The starting design is a nanobody, a single antibody domain of 116 residues, and its target is the DNA polymerase beta domain protein region from the archaeon Methanoplanus limicola. All structures and binding outcomes here are computed predictions; none has been measured.

Target sequence: MLNTAKKFSELIRLKFRDKIKDIIVFGSVARHEETEMSDIDILVITKISDFRLKHSIISEAFDMSIESGHYISVKVLDETEYQKKKYLSFFRNISADGIAV

Starting binder sequence: EVQLVESGGGLVQAGGSLRLFCAASGFTVKDYDLAWLRQAPGKRREWVALIQSGGATYYADSVKDRFTISRDNAKNTVSLQMNSLKPEDTAIYFCARLGTGRLWLWGQGTQVTVSS

Modelled complex:
Amino acid sequence: MLNTAKKFSELIRLKFRDKIKDIIVFGSVARHEETEMSDIDILVITKISDFRLKHSIISEAFDMSIESGHYISVKVLDETEYQKKKYLSFFRNISADGIAV
Amino acid sequence: EVQLVESGGGLVQAGGSLRLFCAASGFTVKDYDLAWLRQAPGKRREWVALIQSGGATYYADSVKDRFTISRDNAKNTVSLQMNSLKPEDTAIYFCARLGTGRLWLWGQGTQVTVSS
Repeated sequence: MLNTAKKFSELIRLKFRDKIKDIIVFGSVARHEETEMSDIDILVITKISDFRLKHSIISEAFDMSIESGHYISVKVLDETEYQKKKYLSFFRNISADGIAV
Repeated sequence: EVQLVESGGGLVQAGGSLRLFCAASGFTVKDYDLAWLRQAPGKRREWVALIQSGGATYYADSVKDRFTISRDNAKNTVSLQMNSLKPEDTAIYFCARLGTGRLWLWGQGTQVTVSS
């Protein structure tokens, strides 16, 4: 599952280039606790606030989910949204346990 | 038993509106990401709208600003409000639960036909 997340990151960075700040795997895959029933949880932080970019990233995740057989559950935040939310426990756990890809 | 049952489809004139419903049983809709997909004759199934368990919504470019996905946790349903319908929206519409266990669960679909 981590290999699938790395393939997703490669695709997103190739397609959207410098619009992407960070891509972080979190949840059970990041903790190496995943089962065959686990989703692949990914946080994408974009450099710009652009709803078309967010939708394009979600669309790519959906297409790859169909191809891989694992649901790639993506949350997309621009940098401003991330800075507002980073102190919430959910995002602090991602900072602690997440794997940059 | 986990089931999704779509309803609300029908024949509508271009420019009209229609609301689809997806009734879920065997699971709680608020705990999952759910999507509407559609398939037109001779075309691949495509996603239309997504509602994440946390409430965030996303739409395909072709339906943005015309379609609205929502859920009713009390009735355990997801719905799709479709406004300003076009003939190219003609398709069978499917509700899907995303993730965990069985990766893609969909019902039988509901036919939407938009006449010009």

Residues are numbered sequentially along each chain, not by an antibody scheme. The binder sits across target helix residues F51 to I66, strand residues S73 to V76, and the loops around M37 and G69 to Y71.

Each of its three variable loops (CDRs) takes part. In CDR1, D33 hydrogen-bonds to the target's Y71. In CDR2, Q52 bonds to the backbone of V74, while Y58 rests against H55 and I58. In CDR3, L98 lies against F62 and Y71, L103 against G69 and H70, and W104 against F62, S65 and I66. The framework helps too: W47 covers S59 and F62, and D61 forms a salt bridge with R52.

Each variant below is compared with the working design, at first this starting binder. Edits predicted to improve binding are carried forward; otherwise the working design stays as it was.

## D33V/Y58L

With D33V/Y58L in place, predicted binding falls. D33 in CDR1 hydrogen-bonds to the target's Y71, and Y58 in CDR2 covers H55 and I58. Neither replacement can be placed reliably by the model. Valine cannot hydrogen-bond through its side chain and leucine lacks an aromatic ring, which may be the cost, but the pair cannot be separated.

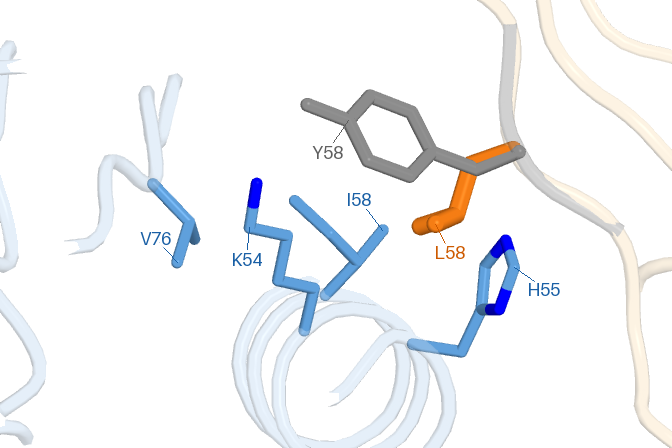
Y58L beside the target's K54, H55, I58 and V76, with the variant laid onto the earlier design's pose: old side chain gray, new one orange, target residues blue. Throughout, dashed lines are the polar contacts of just the one model drawn; the text follows the consensus of the predictions, so the two can differ.

## L98I

The L98I variant is predicted to bind the target less tightly than the working design. L98, in CDR3, nestles between the target's F62 and Y71. Isoleucine is equally greasy and the same size, so its different branching may be what fits poorly. Its modelled position is uncertain, so the contacts cannot confirm this.

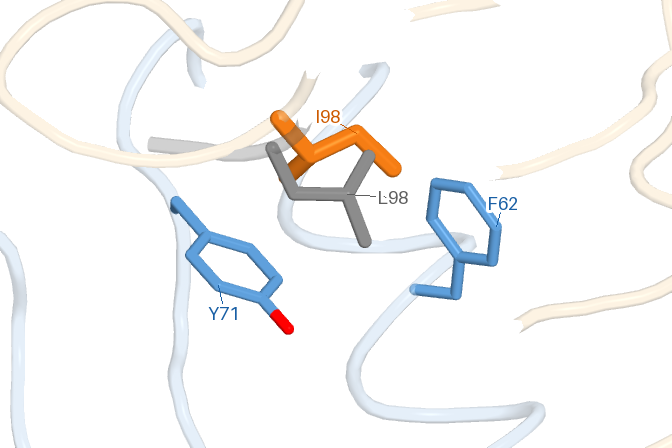
L98I beside the target's F62 and Y71.

## Y58K

Y58K is assessed next, and the binder is predicted to underperform the working design. At this CDR2 position, tyrosine lies against H55 and I58 on a target helix. Lysine trades the aromatic ring for a flexible, charged chain, probably a poor partner for greasy I58. The model does not settle where the lysine goes.

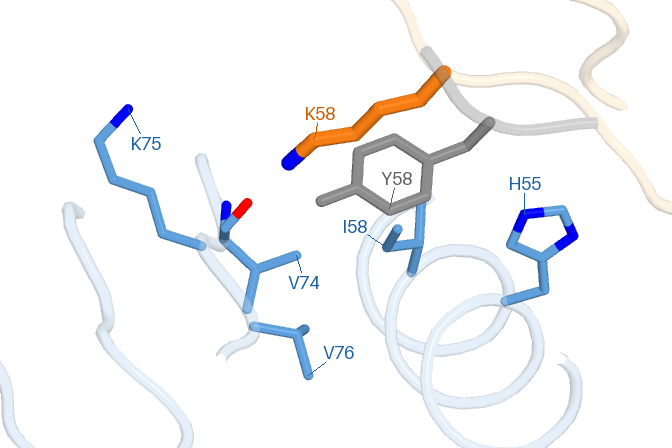
Y58K beside the target's H55, I58, V74, K75 and V76.

## T100L

With T100L in place, predicted binding rises, and the edit is carried forward. In CDR3, residue 100 bonds through its backbone to the target's D39, and leucine keeps that bond. Its larger, greasy side chain also covers M37, which threonine does not. That added hydrophobic contact is a likely reason for the gain. Nearby, L103 moves from H70 to M37, and R102 now touches G69.

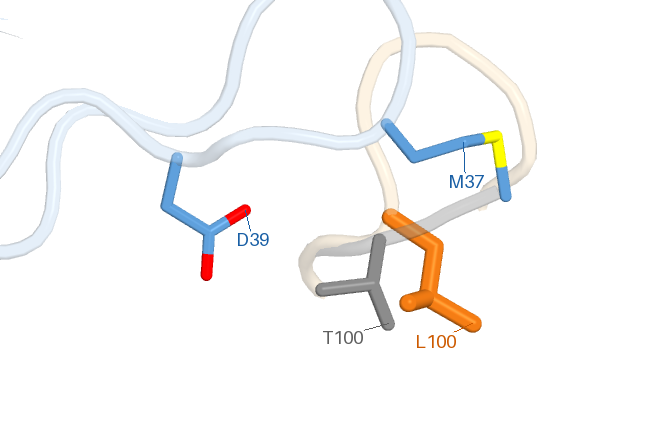
T100L beside the target's M37 and D39.

## S53T/R102G

The S53T/R102G variant is predicted to bind the target less tightly than the working design. S53, in CDR2, has no steady target contact, and threonine only grazes K75. R102, in CDR3, rests against G69; glycine has no side chain to do so, though its backbone bonds to G69. W47 also loses I58. Lost side-chain contact may matter, but the two edits are not separated.

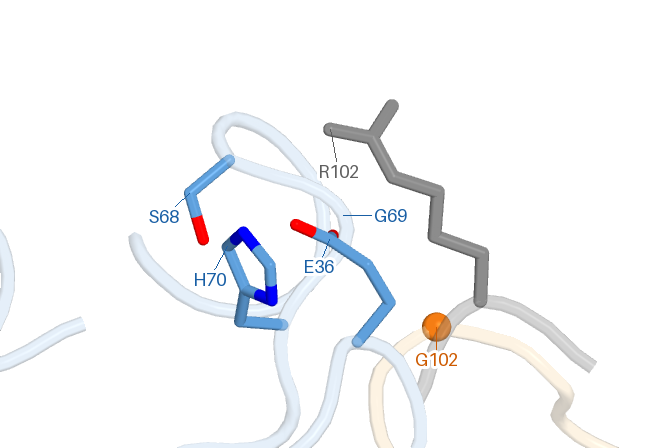
R102G beside the target's E36, S68, G69 and H70.

## D33H

D33H is assessed alone, and the binder is predicted to underperform the working design. The CDR1 aspartate hydrogen-bonds to Y71 and lies against it. Histidine is larger and gives up the acid's negative charge, a plausible reason for the loss. Its placement is too uncertain to show which contacts survive.

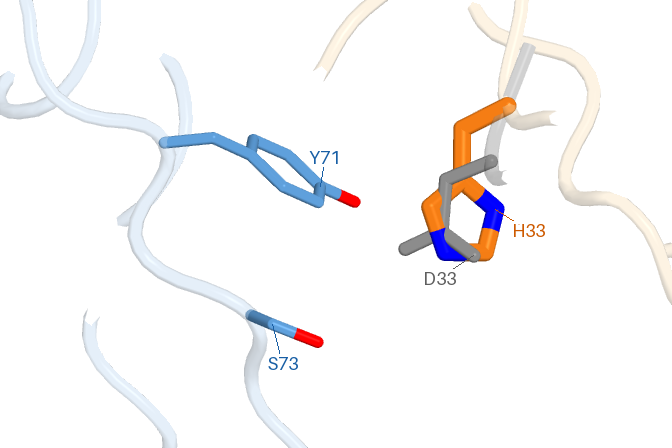
D33H beside the target's Y71 and S73.

## L50F/W104F

With L50F/W104F in place, predicted binding falls. L50, in CDR2, only brushes I58 and Y71. W104, in CDR3, covers F62, S65, I66 and Y71. Phenylalanine is bulkier than leucine but smaller than tryptophan, so the pair adds size at one position and removes it at the other. Neither new side chain is placed reliably, and the contacts don't say which edit is responsible.

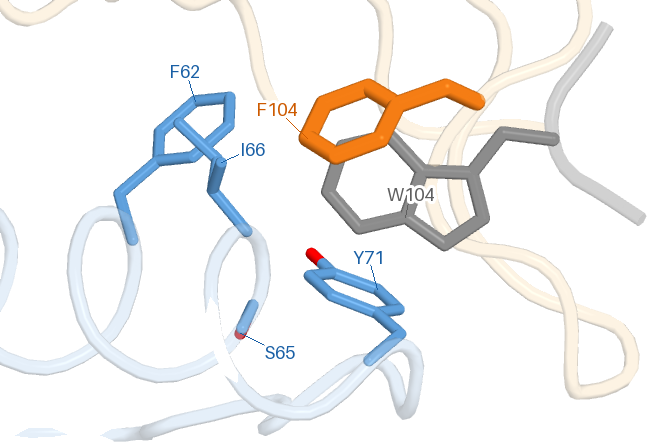
W104F beside the target's F62, S65, I66 and Y71.

## G54D/W104F

The G54D/W104F variant is predicted to bind the target more tightly than the working design, and both edits are carried forward. In CDR2, glycine 54 touches nothing steadily, whereas aspartate forms a salt bridge with K75. In CDR3, F104 keeps only Y71 of tryptophan's four partners. Y58 shifts away from H55 and hydrogen-bonds to the backbone of V76, and Q52 gains a bond to K75. The new pairing of opposite charges probably helps, though neither edit is tested alone here.

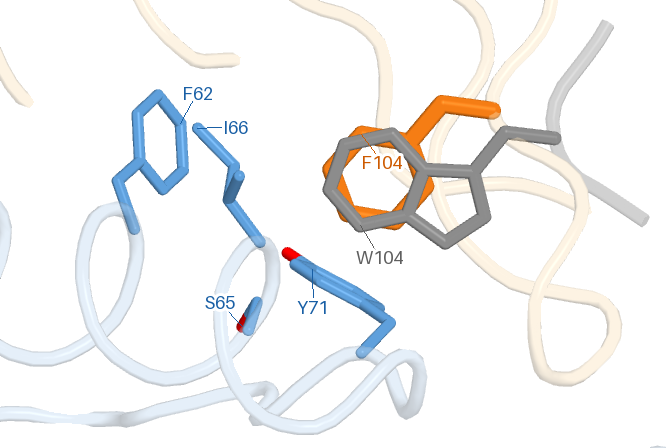
W104F beside the target's F62, S65, I66 and Y71.

## L50W/F104M

L50W/F104M is assessed together, and the binder is predicted to fall far short of the working design. W50, in CDR2, gains contacts with I58, Y71 and V74, and M104, in CDR3, touches S65, G69 and Y71. Yet hydrogen bonds disappear elsewhere: D33 to S73, Q52 to K75, and Y58 to the backbone of V76. The bulky tryptophan may disturb this polar network, but the edits are not separated.

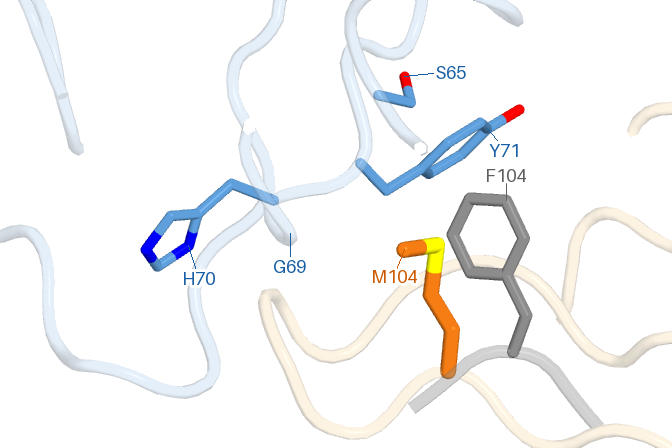
F104M beside the target's S65, G69, H70 and Y71.

## D33N

With D33N in place, predicted binding falls sharply. In the working design, D33 hydrogen-bonds to both Y71 and S73. Asparagine is nearly the same size and still polar, but it is uncharged, which suggests that the negative charge matters here. The asparagine's modelled position is unreliable, so this rests on chemistry, not on observed contacts.

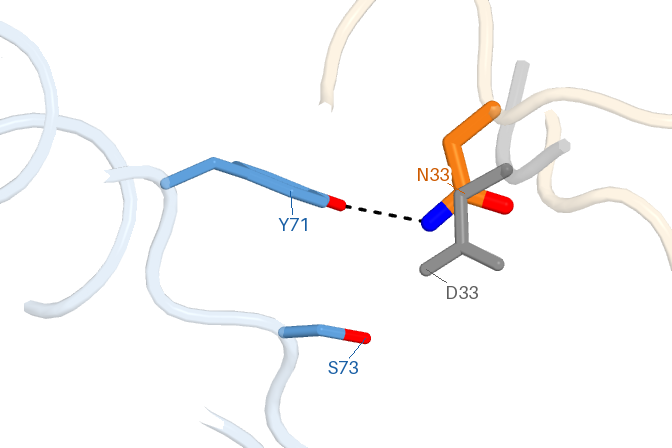
D33N beside the target's Y71 and S73.

## D33E/L98I

The D33E/L98I variant is predicted to bind the target far less tightly than the working design. Glutamate keeps the negative charge of D33 but is longer, so length may matter as well as charge near Y71 and S73. L98I repeats the change in branching beside F62 and Y71. Neither side chain is placed with confidence, and the loss cannot be divided between them.

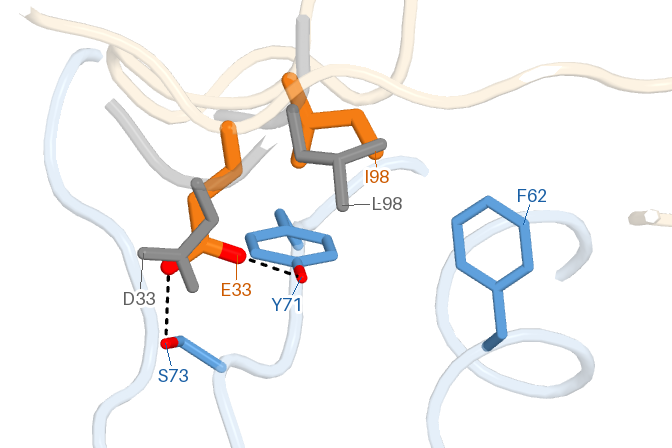
D33E and L98I beside the target's F62, Y71 and S73.

## Y59W

Y59W is assessed, and the binder is predicted to underperform the working design. Y59, late in CDR2, lies against the target's F51. Tryptophan keeps that contact, and its backbone bonds to H55. Meanwhile, W47 loses H55 and I58, and D33 loses S73. The larger ring may unsettle its neighbors while gaining little itself.

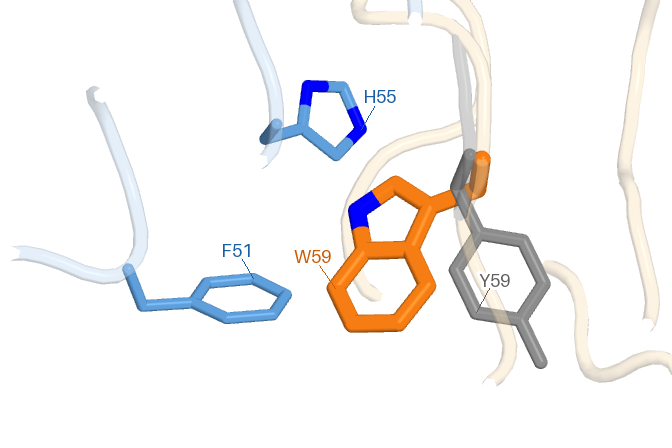
Y59W beside the target's F51 and H55, with the old binder laid onto the new pose.

## Y58V

With Y58V in place, predicted binding falls by a wide margin. Y58 now does two jobs in CDR2: it covers I58 and its side chain bonds to the backbone of V76. Valine still covers I58 but cannot make that hydrogen bond, the likeliest cost. Nearby, D61 also loses its contacts with H55 and its packing on R52.

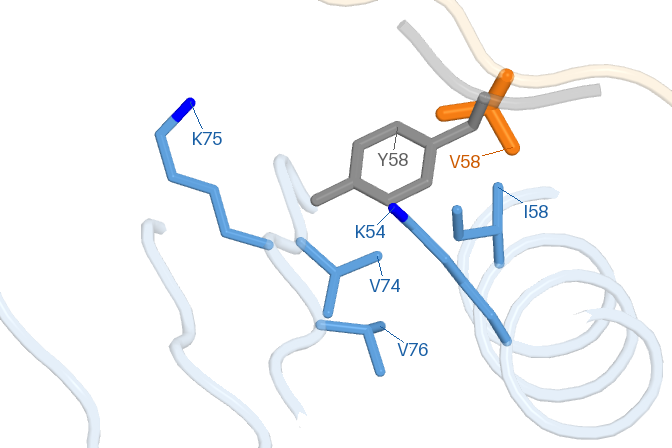
Y58V beside the target's K54, I58, V74, K75 and V76.

## D33N/Y58E

The D33N/Y58E variant is predicted to bind the target far less tightly than the working design. It removes the CDR1 acid facing Y71 and S73 and puts one in CDR2, where tyrosine covers I58 and bonds to V76. A charged glutamate is probably a poor substitute for an aromatic ring against I58. Neither new side chain has a dependable position, and D33N already lowers predicted binding on its own.

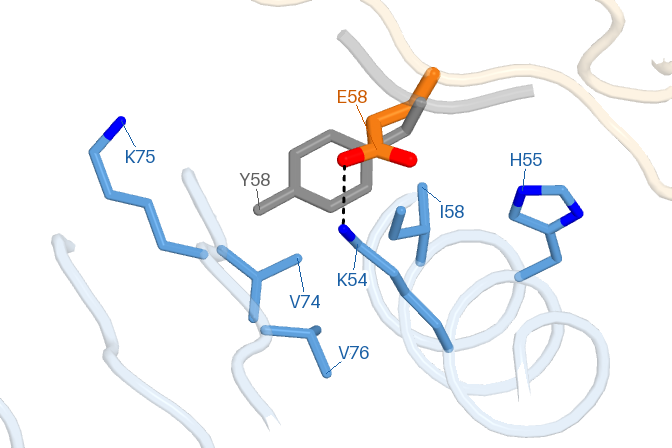
Y58E beside the target's K54, H55, I58, V74, K75 and V76.

## L100T/F104Y

L100T/F104Y is assessed, and the binder is predicted to do much worse than the working design. Both positions are in CDR3. T100 keeps the backbone bond to D39, but Y104 loses the steady contact that F104 has with Y71. W47 also loses H55 and I58, and D33 loses S73. Both edits make their side chains more polar, which may suit these spots poorly, though their effects cannot be separated.

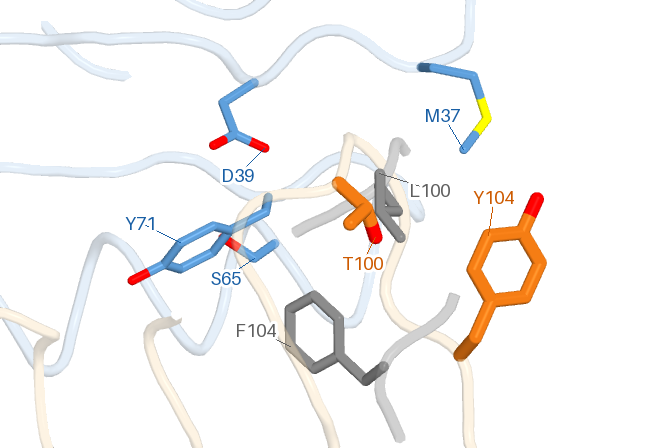
L100T and F104Y beside the target's M37, D39, S65 and Y71.

## Q52R

With Q52R in place, predicted binding drops steeply. Glutamine 52, in CDR2, bonds to the backbone of V74 and to K75. The binder's new arginine keeps the first bond and loses the second, and D54 gives up its salt bridge with K75. A positive side chain beside the target's positive K75 is a likely cause.

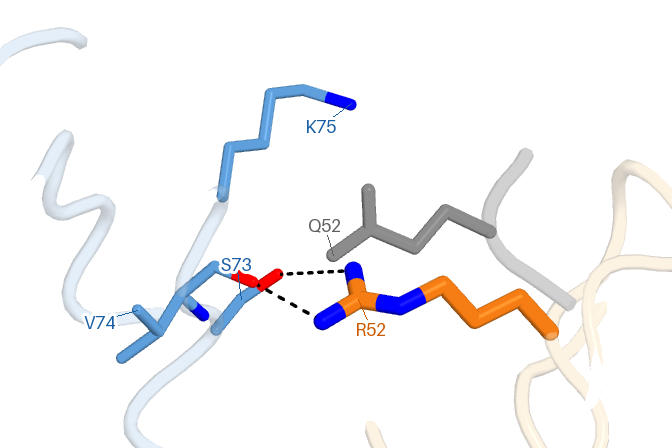
Q52R beside the target's S73, V74 and K75.

## Y59R

The Y59R variant is predicted to bind the target less tightly than the working design. Arginine loses the contact between Y59 and F51, though its backbone bonds to H55. The binder's K64 now sits near the target's R52, two like charges together, while Q52 and Y58 lose their bonds to K75 and V76. Replacing an aromatic ring with a charged chain beside F51 probably hurts.

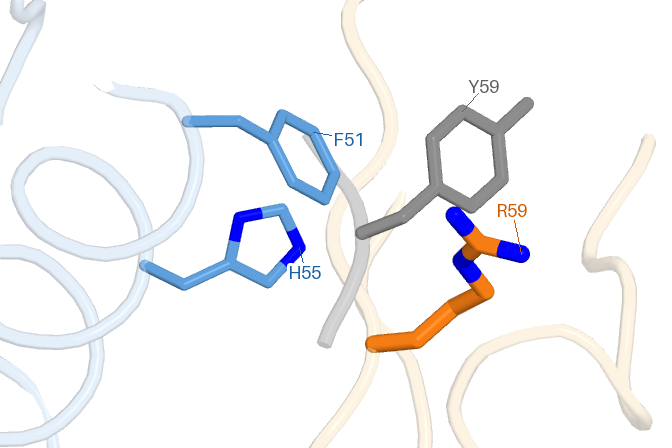
Y59R beside the target's F51 and H55.

## Y58R

Y58R is assessed, and the binder is predicted to fall well below the working design. Tyrosine here covers I58 and bonds to the backbone of V76. Arginine is long and can hydrogen-bond, but it is positively charged and not aromatic, an unpromising match for I58 with K75 close by. The model gives it no dependable position.

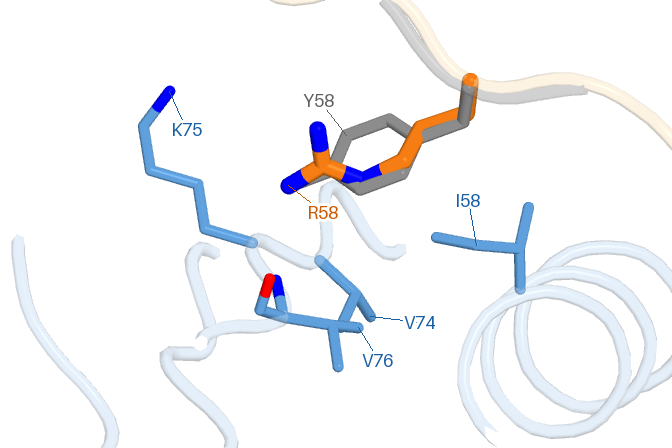
Y58R beside the target's I58, V74, K75 and V76, with the variant laid onto the earlier design's pose.

## R102G

With R102G in place, predicted binding rises, and the edit is carried forward. In CDR3, R102 rests against G69 and shares a backbone bond with it. Glycine only grazes G69, H70 and Y71, and L100 loses its backbone bond to D39. The contacts therefore don't explain the gain. The same edit came with a predicted loss earlier, but alongside S53T and in a different working design.

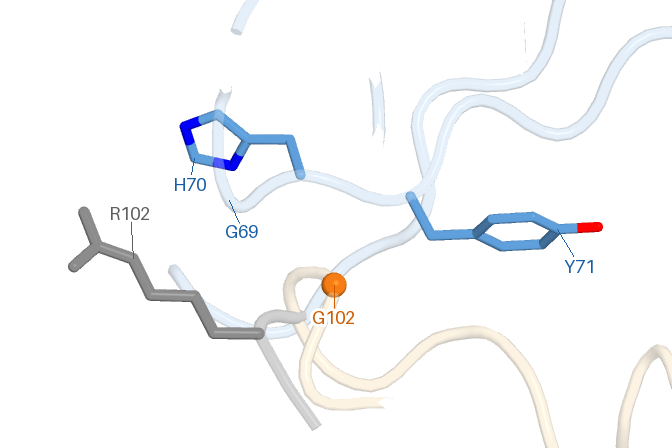
R102G beside the target's G69, H70 and Y71.

## The best design and what this target wants

The best design carries T100L, G54D, W104F and R102G, and its predicted binding is far better than the starting binder's.

Final binder sequence: EVQLVESGGGLVQAGGSLRLFCAASGFTVKDYDLAWLRQAPGKRREWVALIQSDGATYYADSVKDRFTISRDNAKNTVSLQMNSLKPEDTAIYFCARLGLGGLFLWGQGTQVTVSS

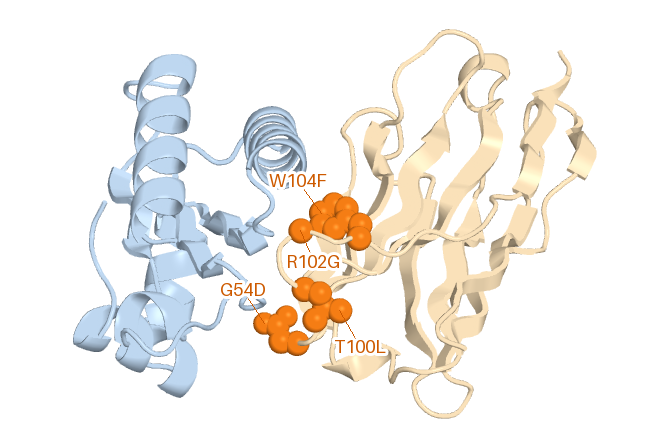
The whole final complex, with the target in pale blue, the binder in pale orange, and the side chains that differ from the start as orange spheres.

The predictions favor a short acid at position 33, facing Y71 and S73. Valine, histidine, asparagine and glutamate all do worse there, although valine and glutamate were tried only alongside other edits. They also favor tyrosine at 58, which can both cover I58 and bond to the backbone of V76. Aliphatic and charged replacements all lose, including lysine, valine and arginine tested alone.

Tyrosine is also preferred at 59, against F51, and leucine at 98, between F62 and Y71. At 100, leucine's greasy contact with M37 is favored over threonine. Near K75, the predictions support a neutral glutamine at 52 and an acid at 54, though the acid arrived together with W104F. Phenylalanine at 104 is part of the best design, but its own contribution is not isolated. Glycine at 102 helps in the latest background, for reasons the contacts leave open.

What to avoid is clearest for charge: new positive side chains near K75 and R52 do poorly at 52, 58 and 59. Enlarging L50 looks risky too, though it was tried only in pairs. W47 and D61 make many contacts in the final model, with D61 bridging to R52, but neither was varied, so their importance is inferred only from the modelled interface.